Reading the interface between a nanobody and TusA

The target is the sulfurtransferase TusA from Moraxellaceae, a small sulfur-carrying protein. The site is mostly helical: hydrophobic M33, F64 and L68 lie alongside H36 and H67, with basic K37, R40 and R59 and acidic D60 nearby. Every structure and binding outcome here is computed, and none comes from an experiment.

Target sequence: MSQNTEQADKQTYEQTPNHTLDTKGLICPEPVMLLHKTIRKAAGGECIEVLATDPATTRDIPNFCRHLGHTLSLEQTLEDGSYRYLIIKKN

Starting nanobody: QVKLEESGGGLVQAGRSLRLSCAASEHLDNMDFLGWFRQAPGKERESVAVIIVDSGFTSYADSVKGRFTISRDNAKKTLYLQMNSLKPEDTAVYYCAALKDDGSDDDSWGQGTQVTVSS

In silico complex, binder last:
């Protein structure tokens, strides 16, 4: 007899955005500058939705989150080819 | 208001390098962004490269990624742009800037330095 499922349940939750930042049509570094401004207005733990079309954001936004300590909770490519990100501001 | 002065521009053949410098009149630690921007005749000014001051995170326009490098030396109060593999389309007046989040009265801009890249 052996048991012990100690693995905590891993669930990915999509938090409802508190802020939406539309950067479609813009190219880096401009989306990152706007994201930084939006992050500074948000409270810790709030969710920022970013919409983008520049493929460079698939590199810059994850790197931005890592450098500043925010959580990138969602990165998706939408059916129209644009990108959507959910970012949880660190506490 | 911080005063900024660019130097290092000039006429250069395509494929060569230049290093731009931007000397600040005081420390830039209370700014939100430090950056290089450029404007060619008849075109809108565009962002080239940016440093987010509090993290050191950098971002570049795709047209310069891999060729240009932004950096700073805090002790010297100087911002740099290393421009390698220059192309004729890099021809512009280059401006350094020290920017706040609100982008208003606290922003500082240099007077610009001309970079001309010949074929």
């Amino acid at each position: 007899m052996s048991q012990n499922t100690e693995q905590a349940d891993k669930q990915t939750y999509e938090q409802t955005p508190n802020h939406t930042l539309d950067t479609k049509g813009l190219i880096c570094p401009e989306p990152v500058m706007l994201l930084h401004k939006t992050i500074r207005k948000a409270a810790g733990g709030e969710c920022i939705e970013v919409l983008a079309t520049d493929p460079a954001t698939t590199r810059d936004i994850p790197n931005f989150c890592r450098h500043l300590g925010h959580t990138l909770s969602l990165e998706q490519t939408l059916e129209d080819g644009s990108y959507r990100y959910l970012i949880i501001k660190k506490n | 208001q911080v005063k900024l002065e660019e130097s290092g521009g000039g006429l250069v053949q395509a494929g060569r390098s230049l290093r731009l410098s931007c000397a600040a009149s005081e420390h830039l630690d209370n700014m939100d962004f430090l950056g290089w921007f450029r404007q060619a005749p008849g075109k809108e000014r565009e962002s080239v490269a940016v440093i987010i001051v509090d993290s050191g995170f950098t971002s570049y326009a795709d047209s310069v990624k891999g060729r240009f490098t932004i950096s700073r030396d805090n002790a010297k109060k100087t911002l740099y742009l290393q421009m390698n593999s220059l192309k004729p389309e890099d021809t512009a007046v280059y401006y350094c800037a020290a920017l706040k989040d609100d982008g208003s009265d606290d922003d500082s801009w240099g007077q610009g330095t001309q970079v001309t890249v010949s074929s």

Numbering runs sequentially along each chain, not by an antibody scheme. At the start, the binder's CDR2 residues V50, I52 and F57 lie against the target's hydrophobic patch, while its D32 and D101 pair with target R40. Edits always name binder residues, and each design is compared with the parent, the best design so far.

With D54N+F57N+L99F, the nanobody is predicted to bind far more weakly. No reliable pose emerges, so only the old contacts can guide us. Binder F57 covers target V32, F64, H67 and their neighbours, whereas the other edited residues only graze the target. Trading that ring for a small amide is a plausible cause, though it is not tested alone.

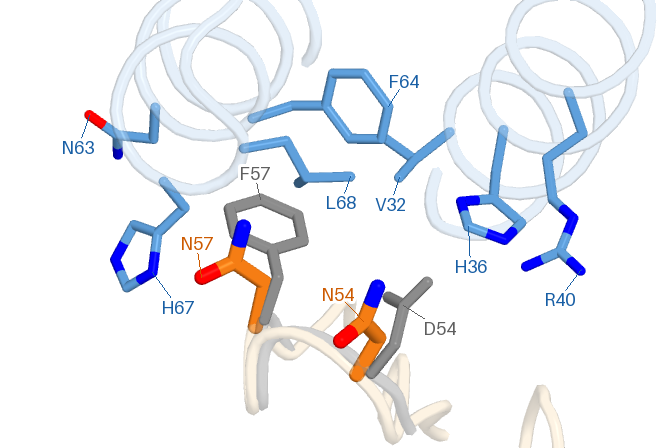
F57N and D54N overlaid on the parent's pose near target F64, H67 and L68, with old side chains gray, new ones orange and target residues blue. Here and below, any dashes link polar atoms that lie close in one sampled model; the text follows the consensus of the predictions, so the two can differ.

S55G improves the modelled interface and is carried forward. The CDR2 serine rests on target L68, while the glycine makes no lasting contact. The contacts do not explain the gain; glycine may let the loop bend more comfortably.

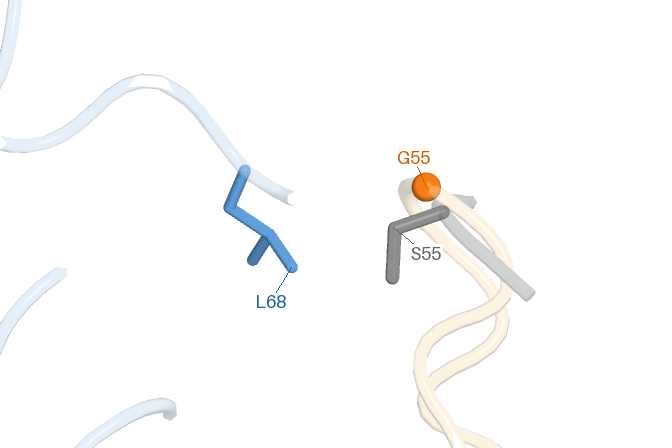
S55G beside target L68.

I52R+F57K+L99Q is predicted to destabilize the complex greatly, leaving no dependable pose. In the parent, I52 and F57 both lie against target F64, with I52 also reaching H36 and L68. Positive charges probably suit this largely nonpolar surface poorly, although the effect of CDR3's L99Q cannot be separated.

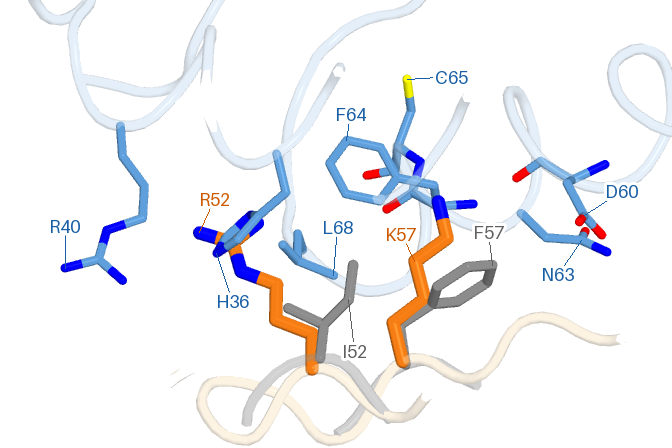
F57K and I52R overlaid on the parent's pose near target H36, F64 and L68.

N30K+D54E+D106E is predicted to bind more tightly and becomes the parent. Binder positions 30 and 106 make no steady contact before or after. In CDR2, D54 only brushes target L68, but E54 packs against it and forms a salt bridge with target K90. Glutamate's extra methylene offers both reach and packing surface, making it the likeliest contributor among these edits.

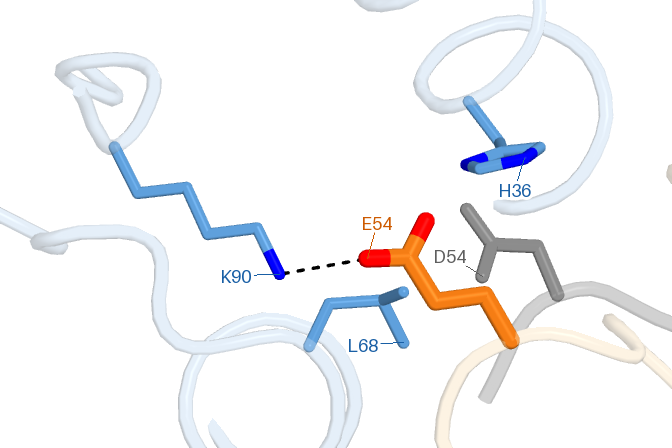
D54E with target H36, L68 and K90.

Under S59Y+G103S, the modelled interface deteriorates. Binder S59 hydrogen-bonds to target D60; the tyrosine instead lies on V32, D60 and F64 and bonds to H67. Meanwhile binder F57 loses its hold on target V32, N63 and F64, suggesting that the new ring displaces the existing one. In CDR3, S103 gives up glycine's faint contact with target R40.

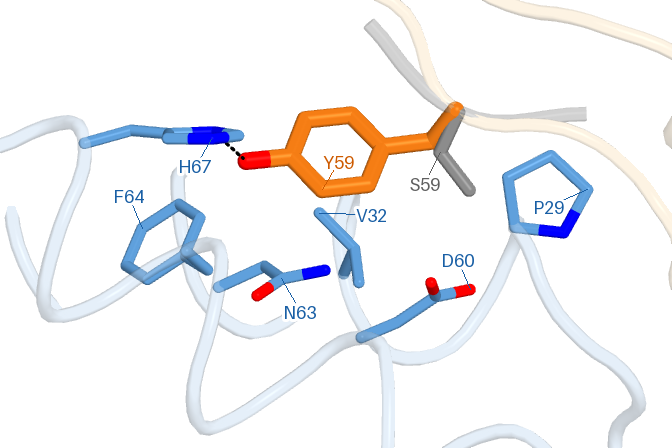
S59Y among target V32, D60, F64 and H67.

Weaker binding is predicted for L99F+G103S+S104Q, all in CDR3. L99 packs against target R40, but phenylalanine only skims K37. Q104 lacks the backbone hydrogen bond that S104 makes to R40, and S103 makes no steady contact. Together the edits seem to loosen the loop from this arginine.

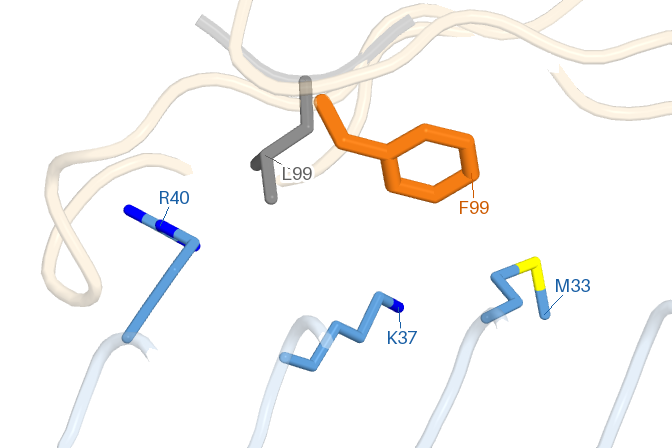
L99F near target M33, K37 and R40.

I52G alone is predicted to bind far more weakly. Isoleucine fills the space between target H36, F64 and L68, and glycine holds none of them. A new backbone hydrogen bond from binder K100 to target R40 does not compensate. This single edit is good evidence that the hydrophobic side chain matters, although added loop flexibility may also contribute.

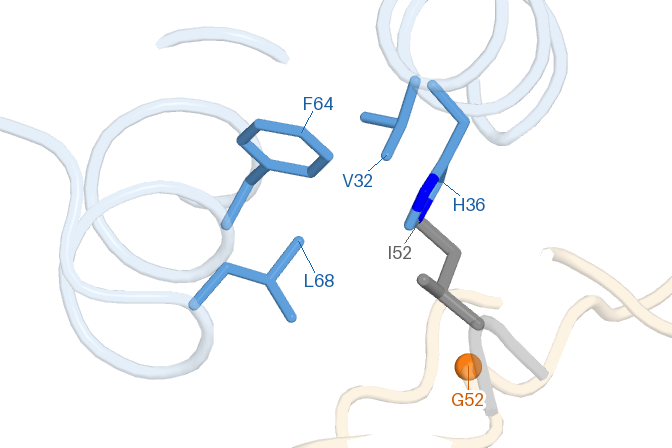
I52G facing target V32, H36, F64 and L68.

F33V+S59K+S104N is predicted to destabilize the complex. K59 gains a salt bridge with target D60, and N104 keeps the backbone bond to R40. However, shrinking F33 in CDR1 removes packing on target M33 and K37, and binder D62 loses its salt bridge with target R59. An attractive new charge pair need not outweigh losses elsewhere.

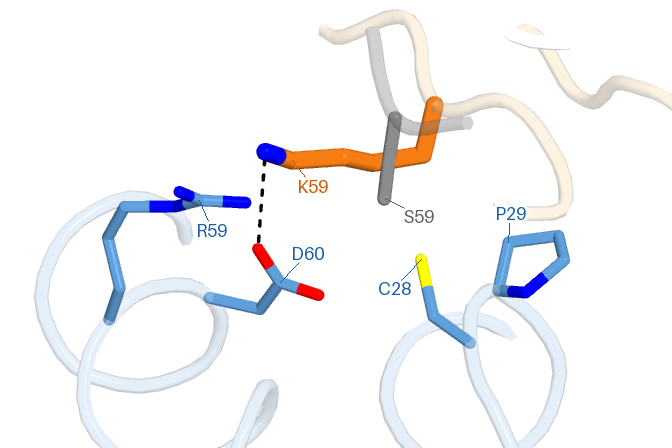
S59K near target P29, R59 and D60.

The modelled interface deteriorates sharply with F57Y+L99V+D105P. Tyrosine keeps the old ring's contacts and adds hydrogen bonds to target D60. In CDR3, however, V99 loses leucine's packing on target R40, and P105 loses aspartate's light contact with R40 and K41. Proline may distort that loop, or burying the tyrosine hydroxyl may be costly; this design cannot tell us which.

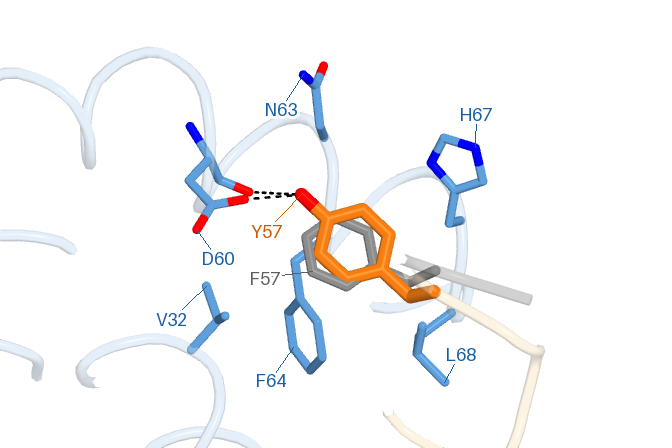
F57Y with target D60, N63, F64 and H67.

D32A+D107L is predicted to stabilize the complex, and both edits are kept. Binder D32 gives up a hydrogen bond to target H36 and a salt bridge with R40, while D107 gives up a salt bridge with K37. Neither replacement makes much contact. Elsewhere, though, binder E54 now pairs with target R40, F57 reaches L68, and framework S47 bonds to the backbone of target E30. Removing the acids may let the binder settle into a better arrangement.

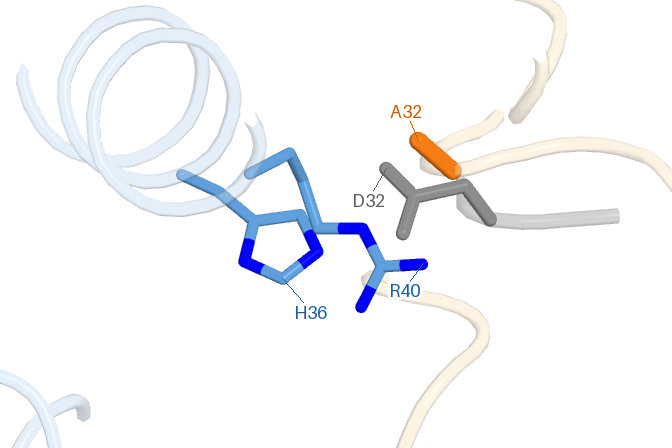
D32A beside target H36 and R40.

For G56N+F57D+S59L, predicted binding is much weaker, and the binder adopts a different pose. Of the ring's contacts with target N63, F64, H67 and L68, aspartate retains only L68. L59 moves onto F64 and H67 in place of serine's bond to D60, while position 56 stays out of contact. A carboxylate is probably a poor cover for this patch.

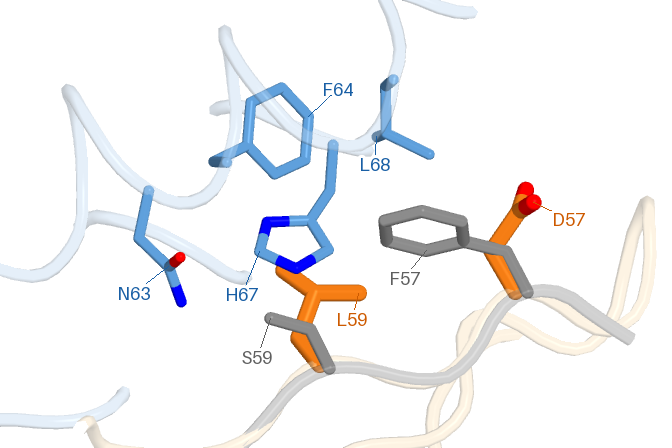
F57D and S59L near target F64, H67 and L68, with the parent overlaid on the new pose.

E54D+L99Q+D105E is predicted to destabilize the complex severely. Binder D54 keeps the salt bridge with target R40 but loses K90 and L68. Q99 scarcely reaches target K37, on which leucine packs, and E105 still pairs with K41 but drops the backbone bond to K37. Binder S47, V50 and I52 also lose packing, so the disturbance extends beyond the edited positions.

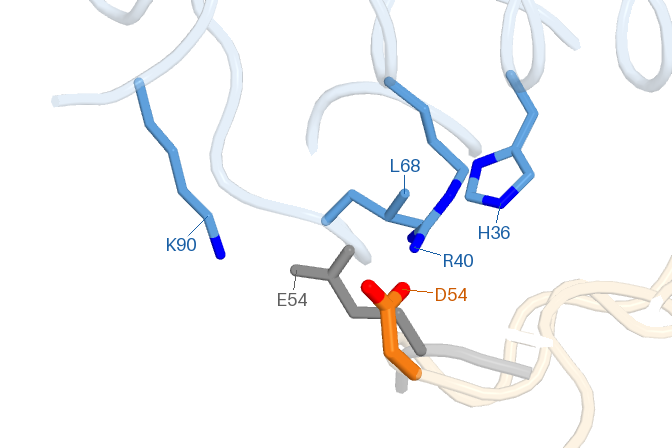
E54D with target R40, L68 and K90.

With V50M+I52V+D101G, the modelled interface deteriorates greatly. The new CDR2 side chains touch the same target residues as the old, though perhaps less snugly. The clearer change is at target R40: G101 offers only a backbone hydrogen bond in place of aspartate's salt bridge, and binder E54 loses its pairing too. Leaving the arginine without these partners may account for much of the decline.

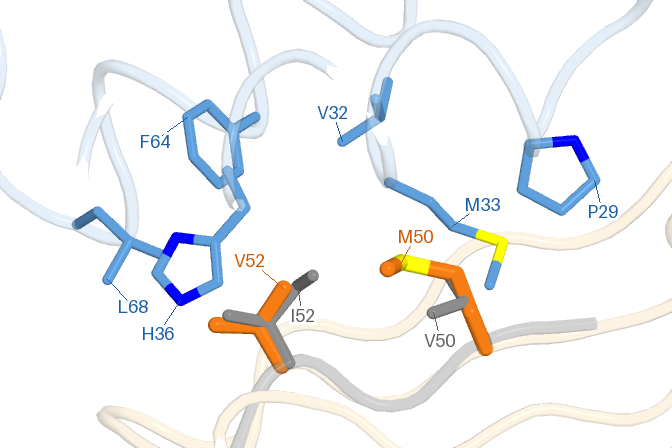
I52V and V50M against target P29, M33, H36 and F64.

E54D+D105E is predicted to bind more weakly. E105 preserves aspartate's contacts with target K37 and K41, but binder D54 loses the bridges to R40 and K90 and only grazes L68. The decline is milder than when L99Q accompanies these same edits, which suggests that leucine at 99 helps hold the interface together.

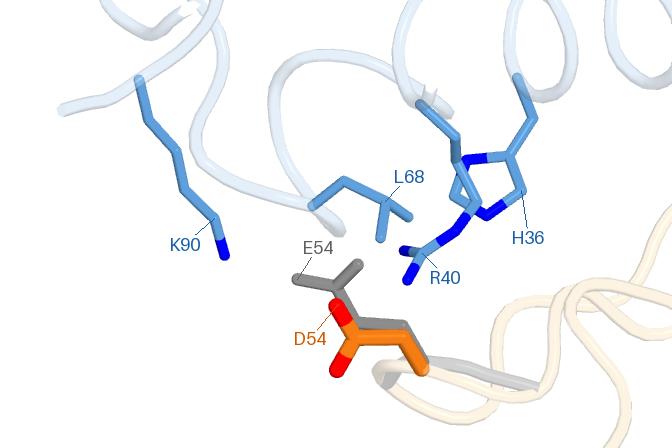
E54D near target H36, R40, L68 and K90.

A large loss of predicted binding follows E54W+G55N+D101E, with no trustworthy pose. Tryptophan cannot replace glutamate's salt bridges with target R40 and K90, and asparagine adds bulk where G55 lies close to target H67. E101 keeps its charge but may meet R40 differently. Any of these could contribute.

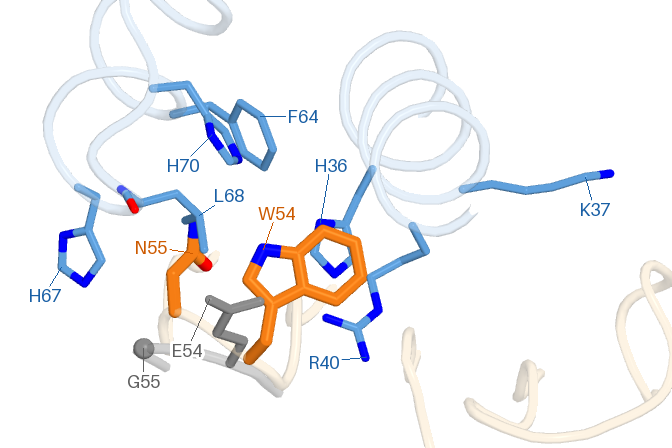
E54W and G55N overlaid on the parent's pose near target R40, H67 and L68.

E54M+G55T+F57Y is predicted to bind far more weakly, again without a reliable pose. Methionine has glutamate's reach but no charge for target R40 and K90. Branched threonine may strain the loop at 55, and tyrosine adds a hydroxyl to the ring lying on target F64. Their separate effects are unknown.

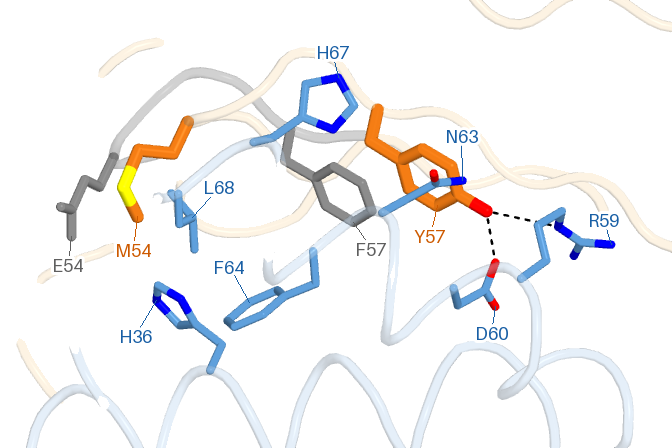
F57Y and E54M near target H36, F64, H67 and L68.

E54D by itself is predicted to destabilize the complex. Aspartate still packs on target L68 but forms neither the R40 nor the K90 salt bridge. Since the charge is unchanged, side-chain length is the likely explanation, which also supports a role for D54E in the earlier gain.

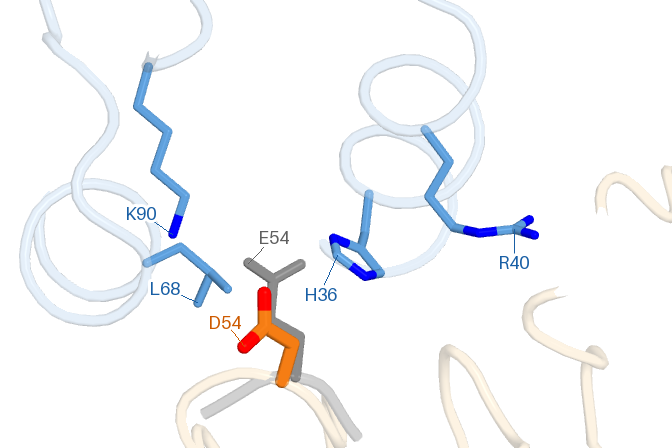
E54D alongside target R40, L68 and K90.

The best design overall carries N30K+D32A+D54E+S55G+D106E+D107L. It has a confidently modelled interface and is predicted to bind far more tightly than the starting nanobody.

Its sequence: QVKLEESGGGLVQAGRSLRLSCAASEHLDKMAFLGWFRQAPGKERESVAVIIVEGGFTSYADSVKGRFTISRDNAKKTLYLQMNSLKPEDTAVYYCAALKDDGSDELSWGQGTQVTVSS

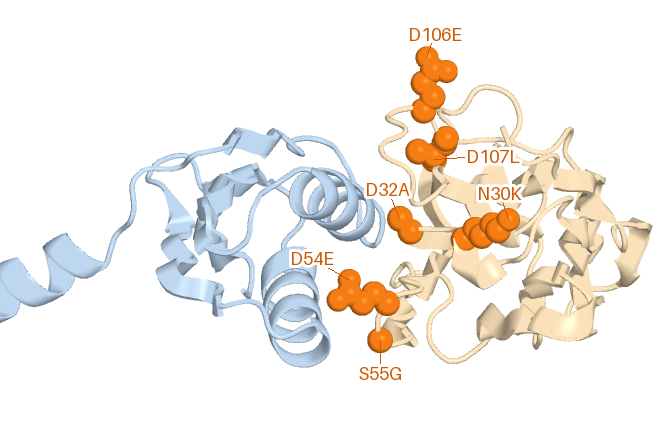
The whole complex, with the target pale blue, the binder pale orange and side chains that differ from the start as orange spheres.

The predictions favor a hydrophobic centre with well-placed polar partners around it. Binder I52 fills the space by target H36, F64 and L68, and F57 covers N63, F64, H67 and L68. Binder V50, F33 and F37 pack on target M33, and L99 on target K37. Around these, the models favor glutamate at 54, long enough to reach target R40 and K90, and glycine at 55. The best design also retains binder D101, D105 and D62, paired with target R40, K41 and R59 respectively, and small serines at 47 and 59, bonded to the target's E30 backbone and to D60.

The predictions argue most directly against removing the side chain at 52 or shortening the acid at 54. Designs with charges at 52 or 57, bulk at 59, or replacements for F57, L99 or D101 also fare worse, though always with other edits present. Nor does every salt bridge need keeping: predicted binding improves when the binder's acids at 32 and 107 are removed together.